# Refining a minibinder against a glutamine amidotransferase domain protein

The target, a glutamine amidotransferase domain-containing protein from Verrucomicrobiota: MSLKSDKKNRMRSKQILLVDAVSWTSDYPEGHALRSVPKWFSNALKGAEGVDLHACHIEDDLDKAIDRDIHGVIISGSPSSAMANEAANQNLLLFLRSCLMHRIPVLGVCYGHQMIARFLRGQVQTHPEGLQLMNTEIELTPTGRACLLFKGMRTKFKAISGHADYVPELPPNCHRMAGSELTQIQAFKFQNLLYGVQFHPEFTEEIIKYLWTPRVAQWKEQVSFDLAHRIDTMKDPSPTHTIIQNFVKYLAI

The starting minibinder: MTREEYKKSLSPEGIAEFLYHAKIFGSPEDVEELMKLYNLSEKEFEELVEIGKKKLEEEEKEEQ

Modelled complex:
Amino acid sequence: MSLKSDKKNRMRSKQILLVDAVSWTSDYPEGHALRSVPKWFSNALKGAEGVDLHACHIEDDLDKAIDRDIHGVIISGSPSSAMANEAANQNLLLFLRSCLMHRIPVLGVCYGHQMIARFLRGQVQTHPEGLQLMNTEIELTPTGRACLLFKGMRTKFKAISGHADYVPELPPNCHRMAGSELTQIQAFKFQNLLYGVQFHPEFTEEIIKYLWTPRVAQWKEQVSFDLAHRIDTMKDPSPTHTIIQNFVKYLAI
Amino acid sequence: MTREEYKKSLSPEGIAEFLYHAKIFGSPEDVEELMKLYNLSEKEFEELVEIGKKKLEEEEKEEQ
């Protein structure tokens, strides 16, 4: 086995930009590893070879970040609303235009999924059933089953949902890839370039307990179920990290 | 390969589809940059946009 392949592998590595959409006004303790969205995604990519993950924040100069020949972009979730006309959302919309004009593949997660839909002239609305905080059964459409994003996934699988808003209708020129009982658009794609998933393939039991437990008092009046109990009983879904790995392996170019 | 090199490597059909999306979603500056990249007159740009539009509409019908 040749050690020369170390340089060759590094030169062939996929350069992935993670756009961290979480505001620093987070209520979580400073310095805690679970406050690091980039670490959530690097953990989801653990074991994937040939990946260099670069992180930036949604408020950075995002066009500057893609000048270094990025092969793909991942946009994280956020507690911020994709429906708002805040500066961060406008910055991301301009960035999505830049990704399209450079033909850079994008995977948007939760907030990122909604912002892609908004960019494509679709709509984002408050979910009529309220906060979606649950293990959700995802069902792939025939399009989803054929897409490499879901390579190796069963037609039905469990994922973690954590969102207040949703995409009620498929944006123009998109194809629906997945749905669930309460949320008909759990995933969609635009060409072979823009991909959205409403669920959180990067979440774990540890992440949801960290994120949601401090919010029980705030959120208990907004849900019809016992939130503290649900947090205690939700399970890590098998194997949704595969979806993030598939984007990097097969769809980032 | 740079992004510019990648954009030049697209097939003729890929370029037409790209120009159609650039007309819909891009800025005037984006369109101008692509016309320079592919050495297109305004007439050639509009012709390729129409080709791309028709090709994408045909692909969506076939997926129905």

The site spanned the target's helical residues R97, L100, M101, H102, F119 and L120, strand residues H175 and F190, and loop residues including R103, R121, Q191 and I253. All structures and binding effects described here were computed, and none was measured in a laboratory. Each step modified the incumbent, the best design up to that point.

## Step 1: K23R

The binder's K23, in helix 2, had no stable contact with the target. Arginine was predicted to strengthen binding, and the variant became the incumbent. R23 found no lasting partner either, so the contacts left the gain unexplained.

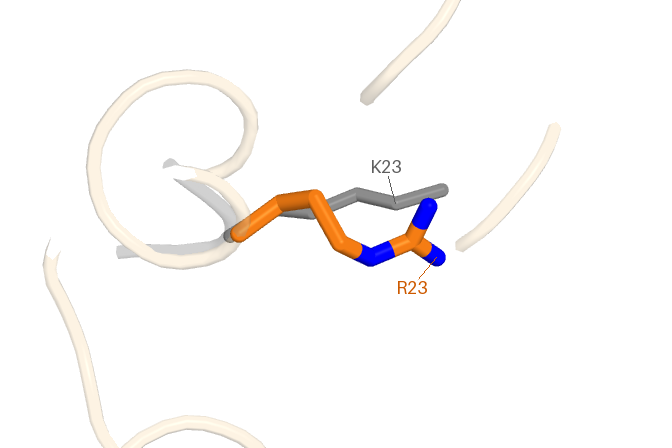
K23R, with no target residue near enough to draw; close-ups show old side chains in gray, new ones in orange and target residues in blue. Dashes in these pictures mark polar contacts in a single prediction; the discussion ignores those that don't recur across predictions.

## Step 2: R3M/Y6E/L10M/E63G

In binder helix 1, R3 hydrogen-bonded to the backbone of target R103 and I253 and lay against H102 and I104. Binder Y6 rested on both R103 and I253, loop residue L10 met R103, and E63 grazed target H175.

Predicted binding weakened sharply, and the variant was dropped. It could not be placed reliably on the target. Methionine lacks arginine's hydrogen-bond donors, a plausible but unisolated cause.

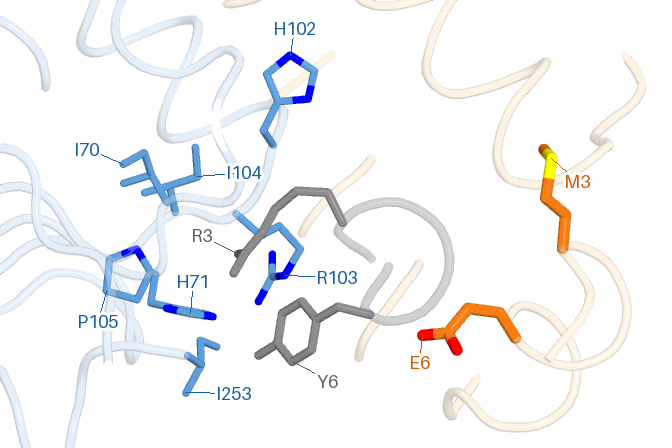
R3M and Y6E overlaid on the incumbent's pose, near target H102, R103, I104 and I253.

## Step 3: R3G/L10N/A22L/S27L

Besides R3 and L10, this step replaced binder A22, which sat against target M101, and loop residue S27, which brushed target R97.

The combination was predicted to diminish binding greatly and was discarded. No dependable pose emerged. Glycine removed the arginine side chain altogether, though leucine might also have crowded M101.

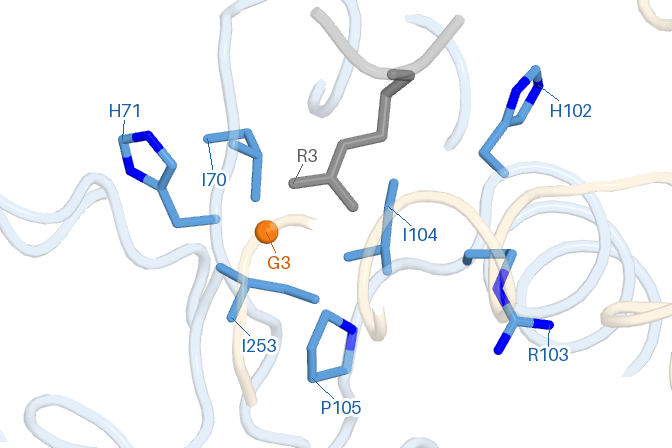
R3G overlaid on the incumbent's pose, near target H102, R103, I104 and I253.

## Step 4: H21F/S27H

In binder helix 2, H21 lay against target F190 and Q191, while S27 hardly reached R97. This pair was predicted to boost binding, and both replacements were carried forward.

F21 kept histidine's partners and added target N173, H27 settled against R97, and binder R3 gained a hydrogen bond to the backbone of target I70. A less polar ring probably suited F190, and histidine offered the long arginine more surface than serine had. Either could have driven the gain.

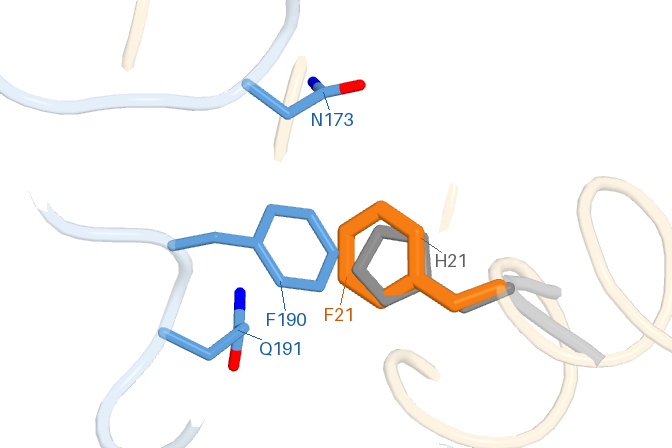
H21F beside target N173, F190 and Q191.

## Step 5: E60A

E60, in binder helix 4, only skimmed target N173. Alanine left predicted binding essentially unchanged, so the incumbent stayed. A60 made no persistent contact, suggesting that the glutamate had contributed little.

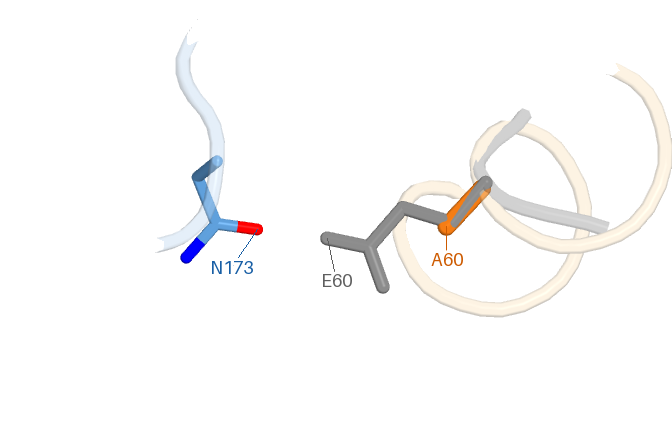
E60A near target N173.

## Step 6: F25L/H27S

Binder F25, in helix 2, nestled against target L100, F119, L120 and R121, and H27 leaned on R97. These replacements were predicted to weaken binding and were not kept.

L25 no longer reached L120, and S27 scarcely met R97. Both side chains were smaller, so reduced packing at either position was a likely cause.

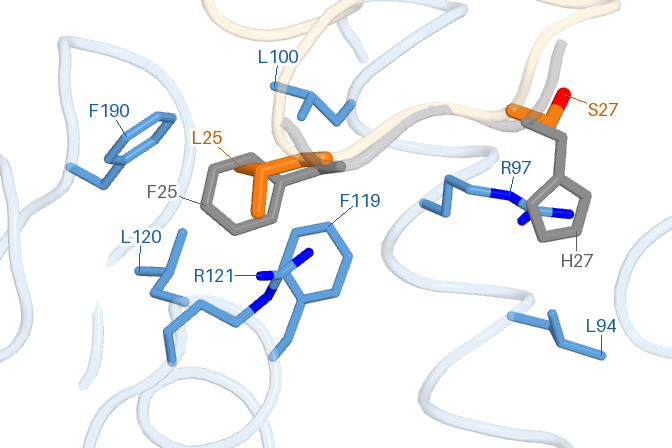
F25L and H27S with target R97, L100, F119, L120 and R121.

## Step 7: R3E/F21Q

Binder R3 donated hydrogen bonds to the backbone of target I70, R103 and I253, while F21 covered N173, F190 and Q191. A steep fall in predicted binding ruled this variant out.

Its position on the target was uncertain. Glutamate cannot donate to backbone carbonyls, and glutamine has no ring to lay against F190, so both were suspects.

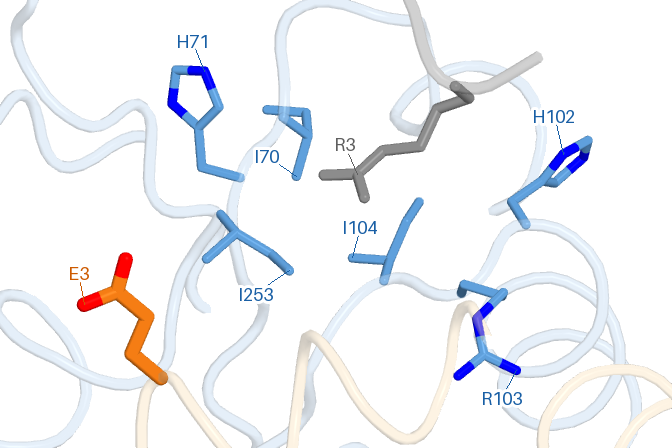
R3E overlaid on the incumbent's pose, near target I70, R103 and I253.

## Step 8: F18Y/F21H/L56V/E60Q

In binder helix 2, F18 rested on target M101 and R103, and F21 on N173, F190 and Q191. In helix 4, L56 brushed N173 and Q191, and E60 brushed N173. Binding was predicted to be much weaker, and the incumbent stood.

Y18 and Q60 formed hydrogen bonds to the backbone of target M101 and C174, respectively. However, H21 lost N173, V56 lost Q191, binder K7 lost its bond to the M101 backbone, and L10 left R103. The new bonds apparently could not offset the disruption.

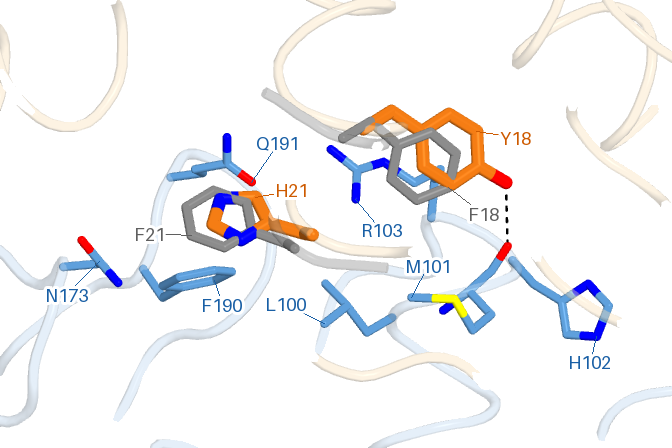
F21H and F18Y with target M101, R103, N173, F190 and Q191.

## Step 9: K7L/G14E/L56V/E60A

K7, in binder helix 1, hydrogen-bonded to the backbone of target M101 and touched H102 and R103. Binder G14, in helix 2, had no regular partner, and L56 and E60 made only glancing contacts around target N173. Together the replacements were predicted to strengthen binding, giving a new incumbent.

L7 touched only R103, V56 grazed N173, and E14 and A60 made no stable contact, so the interface did not explain the gain. Replacing glycine may have steadied helix 2, but that was not tested separately.

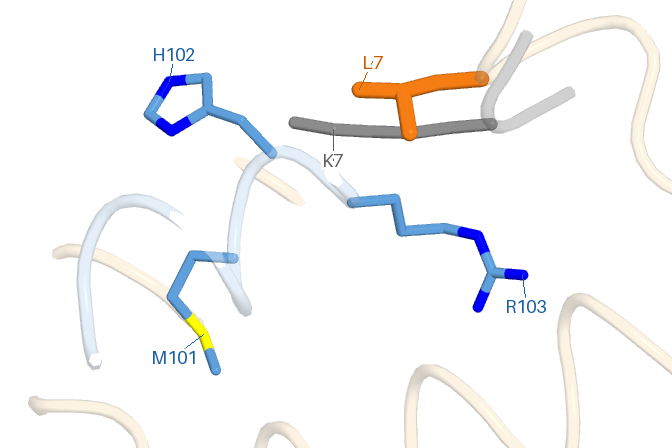
K7L beside target M101, H102 and R103.

## Step 10: V31I

V31, in binder helix 3, did not consistently touch the target. Isoleucine made no appreciable difference to predicted binding and was not adopted. I31 also stayed clear of the target, which probably explained the indifference.

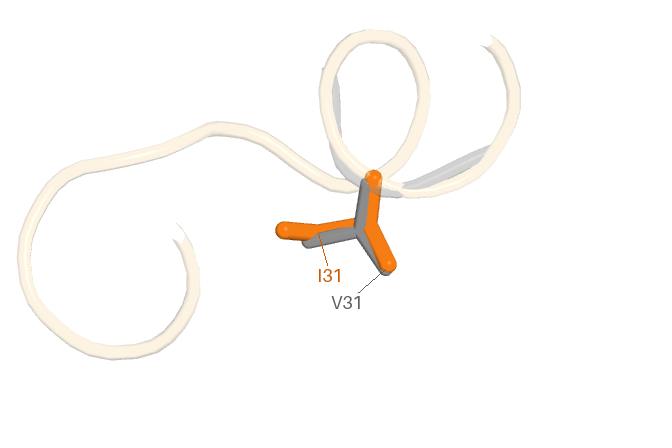
V31I, with no target residue near enough to draw.

## Step 11: R3I/F18M/F21K/F25L

This step replaced binder R3, with its bonds to the target backbone, and the phenylalanines covering target M101, F190 and the patch around F119. It was predicted to diminish binding severely and was rejected.

No trustworthy pose remained. The arginine and the rings disappeared together, so no single replacement could be blamed.

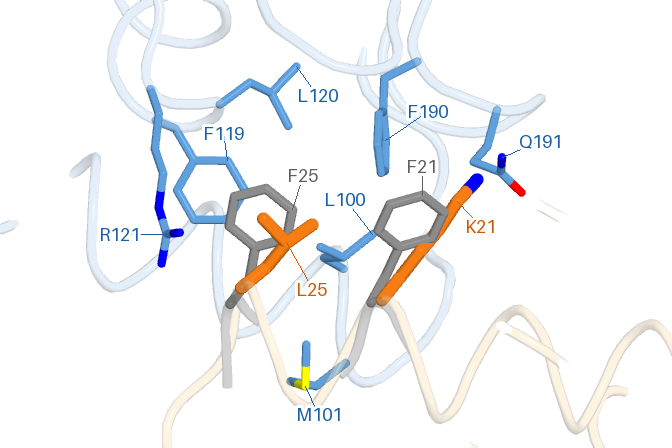
F25L and F21K overlaid on the incumbent's pose, near target L100, F119, F190 and Q191.

## Step 12: M1Q/L10D/F18L/I24Y

Binder M1 grazed target D69, L10 touched R103, F18 lay across M101 and R103, and the backbone of I24 hydrogen-bonded to target R121. Predicted binding dropped heavily, leaving the incumbent in place.

The variant had no convincing docked position, although R3 was intact. Losing nonpolar surface at positions 10 and 18 may have mattered.

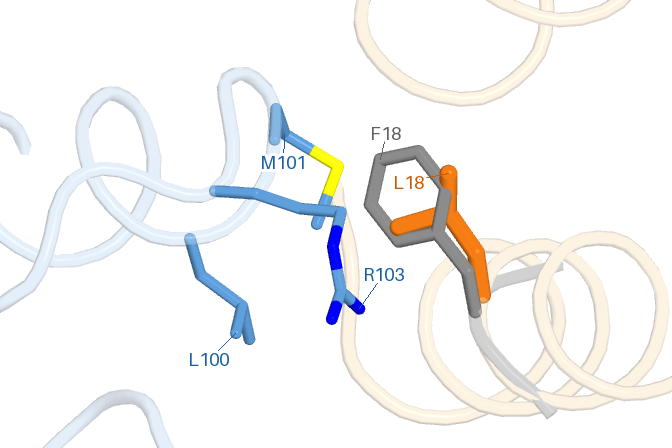
F18L overlaid on the incumbent's pose, near target L100, M101 and R103.

## Step 13: E17K/F25Y

In binder helix 2, E17 skimmed target Q191, and F25 contacted L100, F119, L120, R121 and F190. Predicted binding held about level, and neither replacement was retained.

K17 remained marginal. Y25 preserved the ring's contacts and added a hydrogen bond to target N173, which may merely have repaid the cost of taking its hydroxyl out of water.

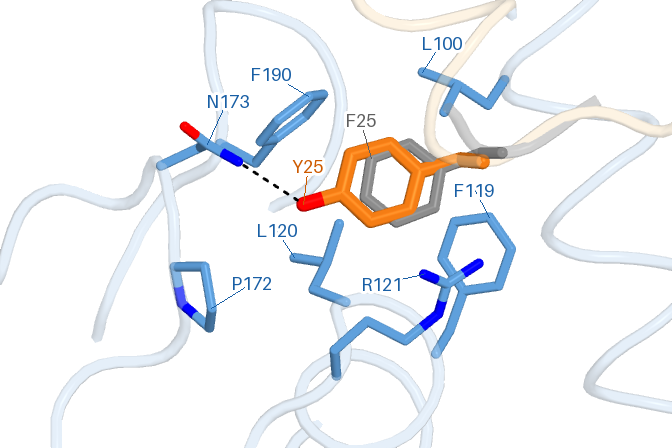
F25Y among target L100, F119, L120, N173 and F190.

## Step 14: F25Y/H27S

Binder F25 occupied the same patch, and H27 rested on target R97. The pair was predicted to weaken binding and was set aside.

Y25 made the same contacts as in step 13, whereas S27 hardly reached R97. Since tyrosine had appeared tolerable there, losing the histidine was the likelier cause, consistent with step 6.

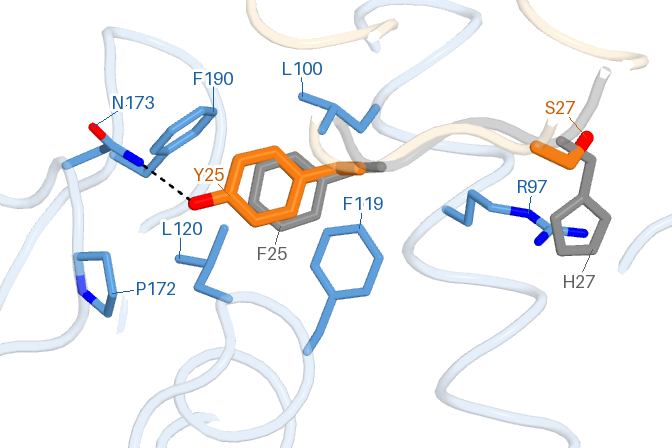
F25Y and H27S with target R97, L100, F119 and N173.

## Step 15: L7H/E17Q/L34Y/V56A

Binder L7 sat against target R103, while E17, L34 in helix 3, and V56 lightly touched target Q191, M101 and N173, respectively. These replacements were predicted to diminish binding drastically and were abandoned.

Q17 and A56 stayed peripheral, and Y34 hydrogen-bonded to the M101 backbone. But H7 lost R103, and the unchanged R3 lost all its bonds to the target backbone, suggesting that helix 1 had been dislodged.

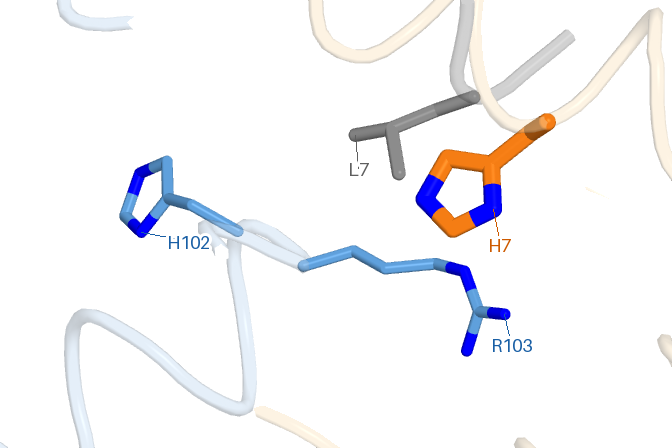
L7H near target H102 and R103.

## The resulting design

The best design came from step 9 and carried K7L/G14E/H21F/K23R/S27H/L56V/E60A. It was predicted to bind far more strongly than the start, through a confidently modelled interface.

Its sequence: MTREEYLKSLSPEEIAEFLYFARIFGHPEDVEELMKLYNLSEKEFEELVEIGKKKVEEEAKEEQ

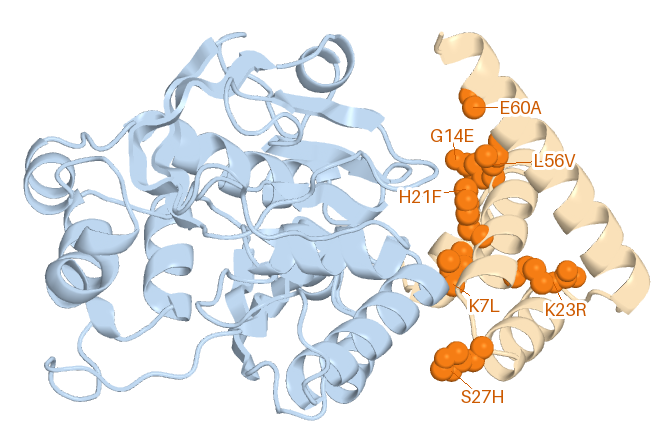
The final complex, with the target pale blue, the binder pale orange and side chains differing from the start as orange spheres.

## What the target wants

The predictions favored arginine at binder position 3, donating hydrogen bonds to the backbone of target I70, R103 and I253. Every variant without it lost a reliable pose, although each also carried other replacements. Nearby, Y6 covered target I253, and leucines at 7 and 10 supplied nonpolar surface for R103.

Along binder helix 2, the favored side chains were aromatic: F18 on target M101 and R103, F21 beside F190, and phenylalanine or apparently tyrosine at 25 against L100, F119 and L120. Binder A22 fitted against M101, and the I24 backbone bonded to R121. At target R97, histidine appeared preferable to serine at binder position 27, alongside a salt bridge from D30. Binder E63 added a hydrogen bond to target H175, and R23 was favored for no visible reason.

The predictions argued against combinations that shrank the aromatic side chains, made position 21 polar or disturbed helix 1. Extra hydrogen bonds from tyrosines at 18, 25 or 34 never came with a predicted gain, so preserving the existing packing and the reach of R3 appeared more useful than adding polar contacts.